Reworking a minibinder against a trypsin-like serine protease

The target is a trypsin-like serine protease from Bradyrhizobium.

Target sequence: MYGAGVIIKAESGLIVTSNHLVRGAETLAVRLPDGRQLDAKFVVADERYGLAMLRISASGLTAARIGRSIDAEPGDFVLAVGGSSGSAPSVSFGIVSALHRSRPGIPCQDLIQTDALLDRGSSGGALFNLRGEIIGIVAAGADETESERAFGVAIPSDAIDRLYVRMN

Starting binder: HNRRVLWVPGGRKEMLEVAARAFTPEELDRTIERLRARRFRNPRKREAAENMLAIAERARREKS

Predicted structure:
């Protein structure tokens, strides 16, 4: 898989992901854990924070809950959940290592840093707190240009509201 | 091949339980160790960590 995304509205089929996964794509598809593969349509993007919203048409979806990333603090435990090469999601456990970070190649200037292990399939996936709420969207490992970038970064979940504003 | 996006099941407990089941036994052991080693003064964070520990321990027993 090219990356991951998160369902944020079940009935309307809205999905948030990292914009770099969407930019330049000719067609978009979503694979669900139940094995369904669906065409996805672009809805809107926010280039400043690097988020994109997609839509799929499907029944039986379950949306994630969006937490308030402003409440995140260094040391908070997190789970990173992303794409997978099989039926199981890729998951890792870590902490919020730092807040308000920036990274070359990533538009967002207010990133959450984590020591949770992020692979290529984690981009666009979710960073959860232990209440099961999304606090971040994994920004790509743009670390191929940085020789030894170790830590993953995520776009704060509070930025998702910017996509809703742009839909209007 | 423009495949992407793996959705994450909603719901607080369900999502955490899905994640715990996806871990290997070794990953669960490491996660349990980290959860047990950390103390939170904030009651909500402490409750959430205790809940996650219970979920992880249950998942670990199921893999034994």

Nothing here was measured in a laboratory: the structures and the binding effects alike are computational predictions.

The first mutant carried two mutations, L35A in the binder's second helix and F40Y in the loop after it. Predicted affinity decreased sharply, and the starting design remained the incumbent. L35 had rested against the target's F77 and F93; A35 reached only F77. Y40 kept F77 and added D76. The smaller alanine probably gave up useful hydrophobic contact, though the two mutations were never separated.

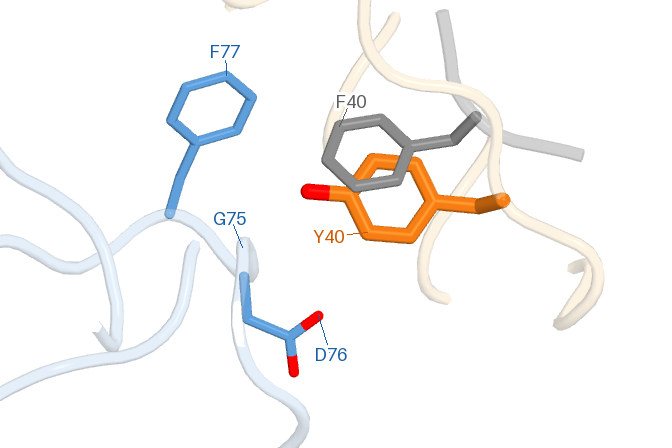
Close-up of F40Y, with the old side chain in gray, the new one in orange and the target's G75, D76 and F77 in blue. The close-ups each come from a single predicted structure, whose polar contacts are dashed; the text follows the consensus of the predictions, so the two can differ.

Next came F23V, in a loop, together with R44K in the third helix. The modelled interface deteriorated, so neither was kept. F23 had covered the target's L79, V91, S92 and F93, while V23 held on to F93 alone. Residue 44 made only slight contact with the target's R131 either way. Valine is likely too small to fill the space that phenylalanine had filled.

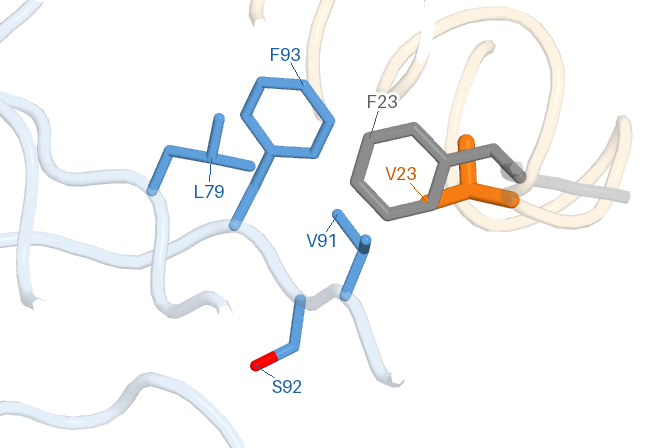
Close-up of F23V with the target's L79, V91, S92 and F93.

The next mutant combined V8P, in the loop following the first strand, with A19E in the first helix. It was far inferior by the computed score, and the incumbent stood. P8 actually touched more of the target than V8 had, meeting G5, V6, I7 and V30. A19 had sat against L79 and V91; E19 lay against V81 and V91. A charged side chain facing valines is a plausible cost, but proline's share is unknown.

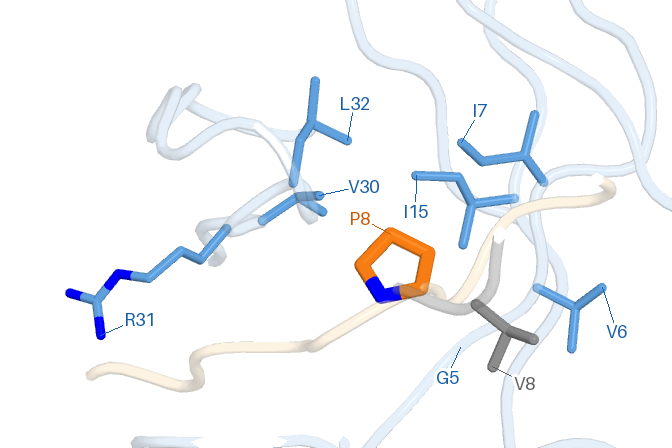
Close-up of V8P, the old binder laid onto the new pose, with the target's G5, V6, I7, I15, V30, R31 and L32.

R34E in the second helix was then paired with K45R in the third. Computed binding hardly moved, and the incumbent was retained. R34 had touched F77 and F93 and formed a salt bridge with the target's D115. E34 kept both aromatic neighbors but lost the salt bridge. At 45, lysine had bridged E73 and D76; arginine kept the D76 bridge and hydrogen-bonded to the backbone of D71. Perhaps the retained contacts offset the lost charge pairing.

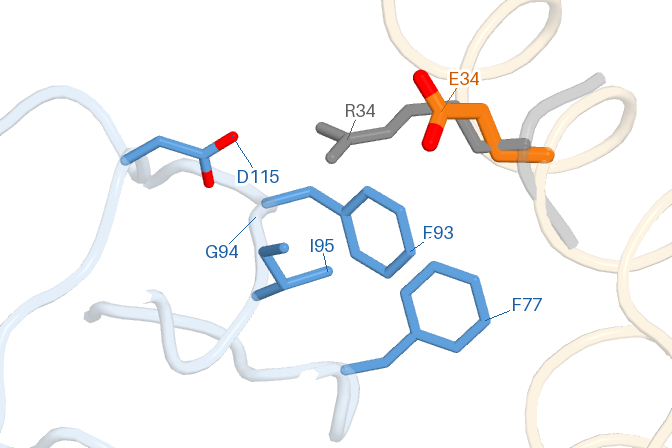
Close-up of R34E with the target's F77, F93, G94, I95 and D115.

Then R12Y, in a loop, was tried with M52Q in the third helix. The result was a large predicted loss, and the incumbent held its place. R12 had lain against the target's R65 and G132, with like charges close together, and M52 had covered L79 and L130. The mutant's predicted placement was too uncertain to read new contacts from. Polar glutamine is probably a poorer match than methionine for two leucines, but that cannot be separated from the change at 12.

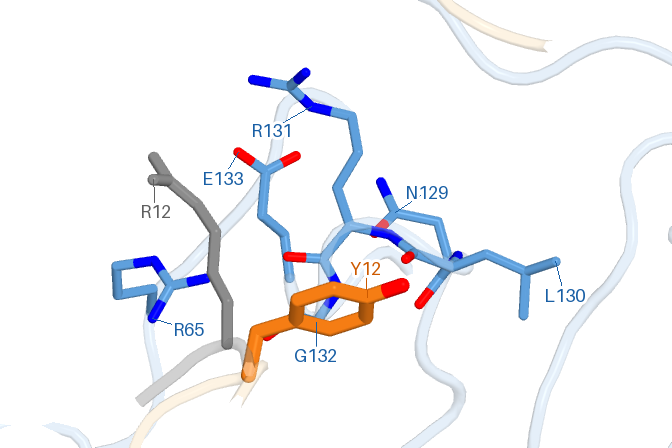
Close-up of R12Y, the variant laid onto the earlier design's pose, with the target's R65, N129, L130, R131, G132 and E133.

The next pair was F23E and K45H. Predicted affinity dropped heavily, leaving the incumbent in place. F23 had been surrounded by L79, V91, S92 and F93, and K45 had bridged the acidic E73 and D76. Here too, the model gave no trustworthy placement, so the new contacts are unknown. A negative charge among those mostly hydrophobic neighbors would be expected to hurt, whatever histidine did at 45.

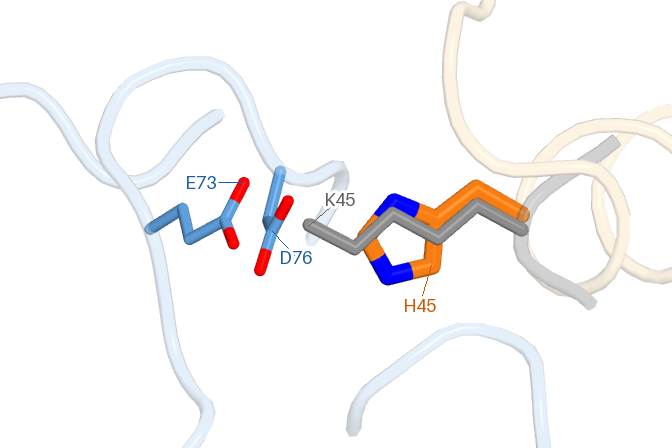
Close-up of K45H with the target's E73 and D76.

H1S, at the binder's first residue, was joined by W7Q at the end of the first strand. The modelled interface improved, and this mutant became the incumbent, with both mutations carried forward. Residue 1 had no steady target contact before or after. W7 had leaned on the target's P33; Q7 instead paired backbone to backbone with G3 and G5 and touched G83. That added strand pairing may account for the gain, although the pair was not split.

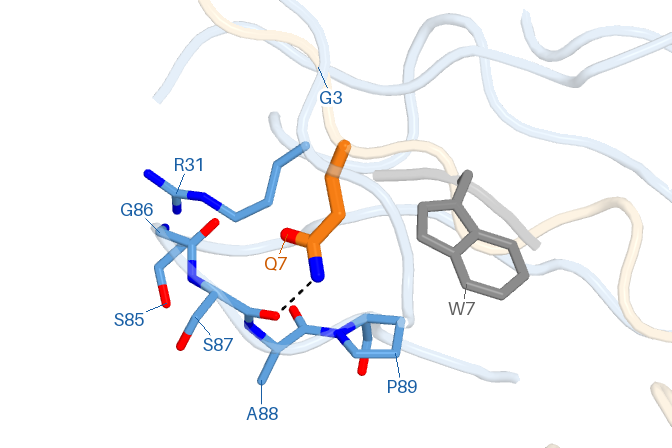
Close-up of W7Q, the old binder laid onto the new pose, with the target's G3, R31, S85, G86, S87, A88 and P89.

On that background, V5I in the first strand was combined with L16Y in the first helix. This was inferior by the computed score, and the incumbent was unchanged. I5 gave up A29, kept Q37, and gained M1 along with backbone pairing to Y2. Y16 kept L130 and G132, added L79, and hydrogen-bonded to the backbone of N129 and G132. Elsewhere, F23 and M52 both lost L79. The bulkier tyrosine may have disturbed its neighbors, but the contacts do not settle it.

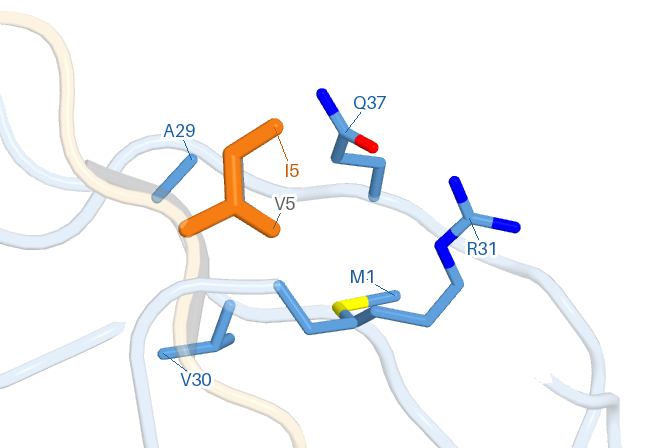
Close-up of V5I with the target's M1, A29, V30, R31 and Q37.

The next mutant held R12P and F23H. Computed binding went down by a wide margin, and the incumbent carried on. In the incumbent, R12 only grazed the target's T62; P12 moved against F128 and G132. H23 had just a slight contact with F93, where phenylalanine had met L79, V91, S92 and F93. Losing most of that hydrophobic contact is a likely contributor, with proline's part unresolved.

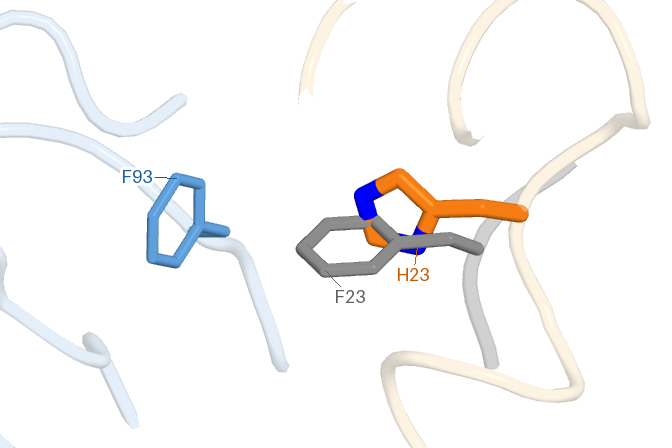
Close-up of F23H, the old binder laid onto the new pose, with the target's F93.

R12L came with A48V, in the third helix. The predicted loss was large, and the incumbent survived. On contacts alone that is surprising: L12 touched L79, L130 and G132, and V48 kept L130 while adding R131. Elsewhere V8 left G5 and V30 for P33, and M15 lost F128. The contacts do not explain the size of the drop.

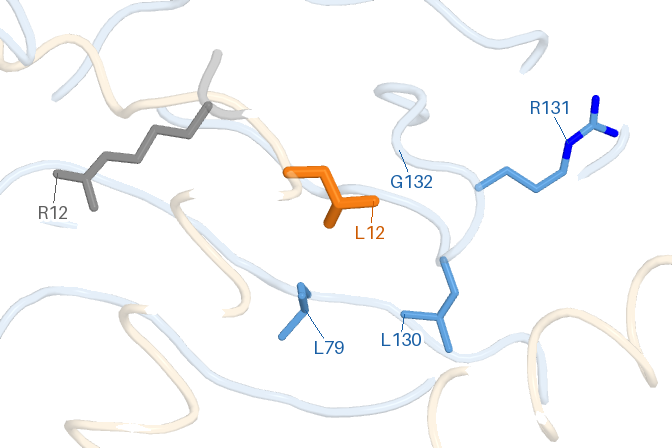
Close-up of R12L, the old binder laid onto the new pose, with the target's L79, L130, R131 and G132.

Two mutations in the first strand followed, R3I and L6I. The mutant scored about level with the incumbent in the predictions, and the incumbent was kept. R3 had touched T27 and bridged D39; I3 touched A4 and paired backbone to backbone with A29 and R31, partners that L6 had held. I6 paired with G5 and met V6, V81, G82 and G125. The binder had shifted in its predicted pose, apparently trading one set of strand contacts for another of similar worth.

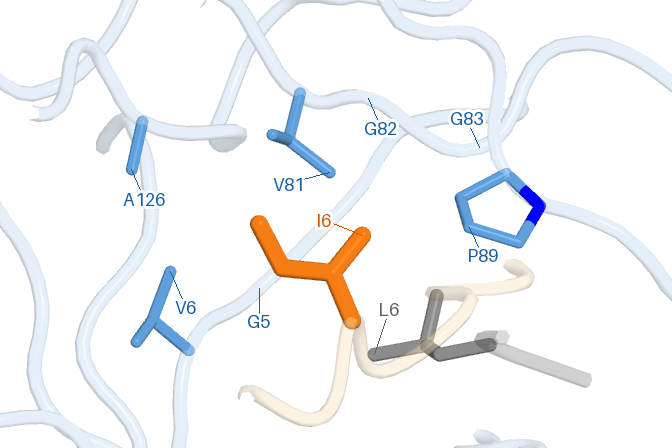
Close-up of L6I, the old binder laid onto the new pose, with the target's G5, V6, V81, G82, G83, P89 and A126.

R12K was then paired with F23Y. Predicted affinity fell a long way, so both were dropped. K12 found no steady partner on the target. Y23 stayed against F93 and hydrogen-bonded to its backbone, but lost L79, V91 and S92. The polar hydroxyl may suit this hydrophobic patch poorly. Keeping a positive charge at 12 did not rescue the mutant.

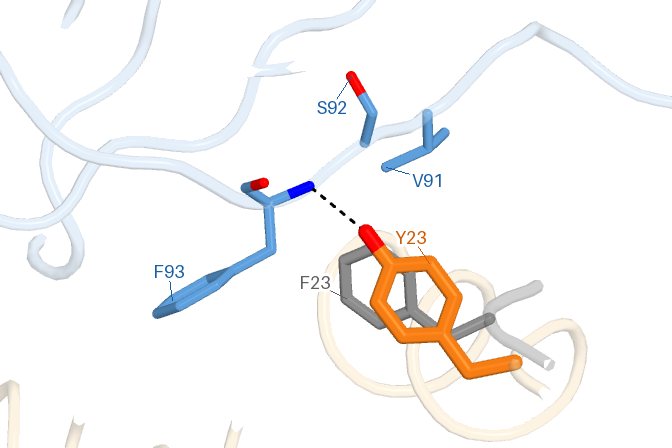
Close-up of F23Y, the old binder laid onto the new pose, with the target's V91, S92 and F93.

Q7G and V8E, neighbors at the end of the first strand, were tested together. The modelled interface was essentially unchanged, and the incumbent stayed. G7 lost the touch on G83 but kept its backbone pairing with G3 and G5. E8 kept V6, I7, V30 and L32, along with its backbone pairing to R31, and its side chain hydrogen-bonded to the backbone of I7. The preserved backbone pairing may be why so little changed.

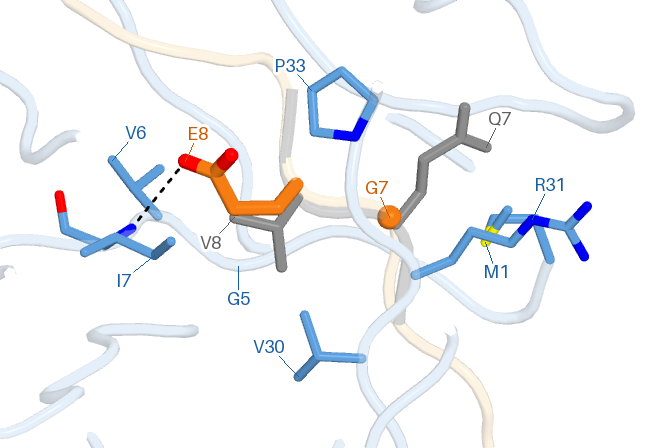
Close-up of V8E and Q7G with the target's M1, G5, V6, I7, V30, R31 and P33.

Next, R3T in the first strand was joined by T31V in the second helix. The mutant was superior by the computed score and became the new incumbent, so both mutations were carried forward. T3 exchanged the salt bridge with D39 for a hydrogen bond to T27, which it still touched. V31 stayed against F93, where a hydrophobic side chain is a reasonable fit. Which mutation mattered more was not tested.

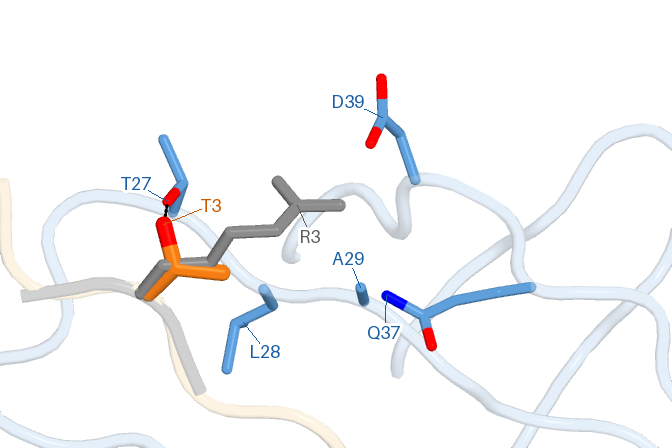
Close-up of R3T with the target's T27, L28, A29, Q37 and D39.

V18K in the first helix then accompanied F23Y, now on the newer background. A large predicted loss followed, and the incumbent stood. V18 had rested on the target's P89, whereas K18 had no steady contact. Y23 again kept F93 and the hydrogen bond to its backbone, and again lost L79, V91 and S92. The loss of hydrophobic contact at both positions probably contributed.

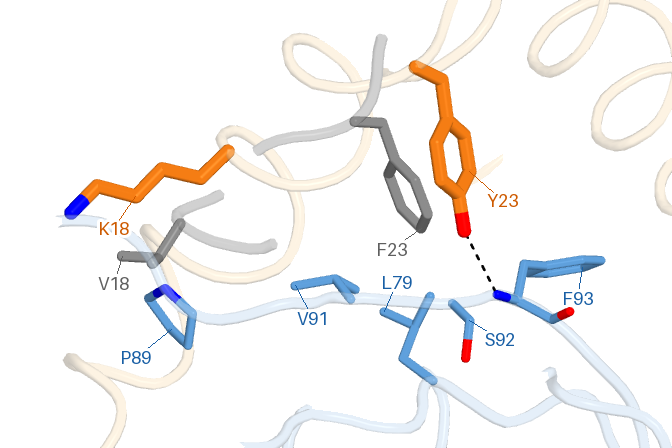
Close-up of F23Y and V18K with the target's L79, P89, V91, S92 and F93.

R38E, in the loop after the second helix, was made with A49V in the third. Computed binding went down steeply, and the incumbent was not replaced. R38 had hydrogen-bonded to the backbone of G75 and touched F77; E38 kept only F77. V49 gained F77 and L130, while F40 lost F77 and K45 lost its bridge to E73. A negative charge near the acidic E73 and D76 is probably unfavorable, though A49V may also have played a part.

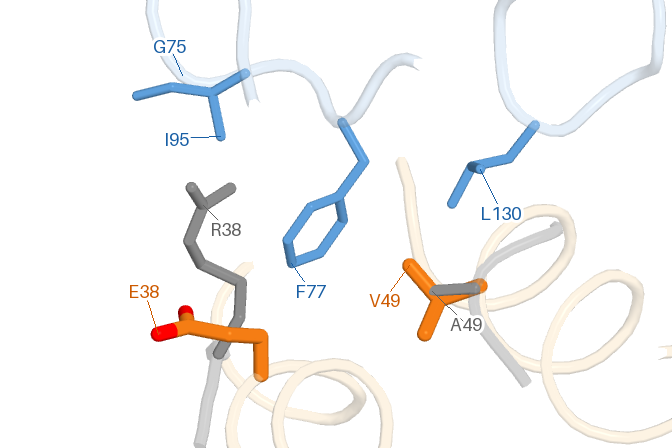
Close-up of R38E and A49V with the target's G75, F77, I95 and L130.

The incumbent at the close was therefore the starting design plus H1S, W7Q, R3T and T31V, and its modelled interface is predicted to be better than the original.

Final binder: SNTRVLQVPGGRKEMLEVAARAFTPEELDRVIERLRARRFRNPRKREAAENMLAIAERARREKS

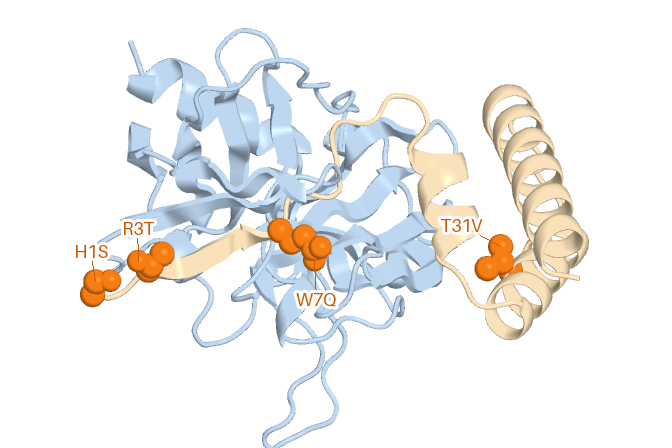
The whole final complex, target in pale blue and binder in pale orange, with the side chains that differ from the start as orange spheres.

So what does this target seem to want from a binder? First, a strand that pairs with its backbone. Binder residues 4 to 8 do this, meeting the target around Y2 to G5 and T27 to R31. Within that strand, the predictions favored glutamine over tryptophan at 7 and threonine over arginine at 3, each alongside another mutation. They tolerated glycine at 7 and glutamate at 8.

Second, a phenylalanine at 23, set among L79, V91, S92 and F93. Valine, glutamate, histidine and tyrosine all came with predicted losses, always beside a second mutation, so the pattern is consistent but not isolated. Nearby, the predictions favor keeping L35 against F77 and F93, a hydrophobic residue at 31 against F93, and M52 over L79 and L130. A charge at 19 is best avoided.

Third, positive charge near E73 and D76. Lysine or arginine at 45 looks suitable, and arginine at 38 looks safer than glutamate. At 34, by contrast, reversing the charge cost little in the predictions.

Position 12 calls for caution. Tyrosine, proline, leucine and lysine all appeared in mutants with large predicted losses, yet arginine's own contacts are slight and each partner mutation could share the blame. The predictions favor leaving that arginine alone, without showing why.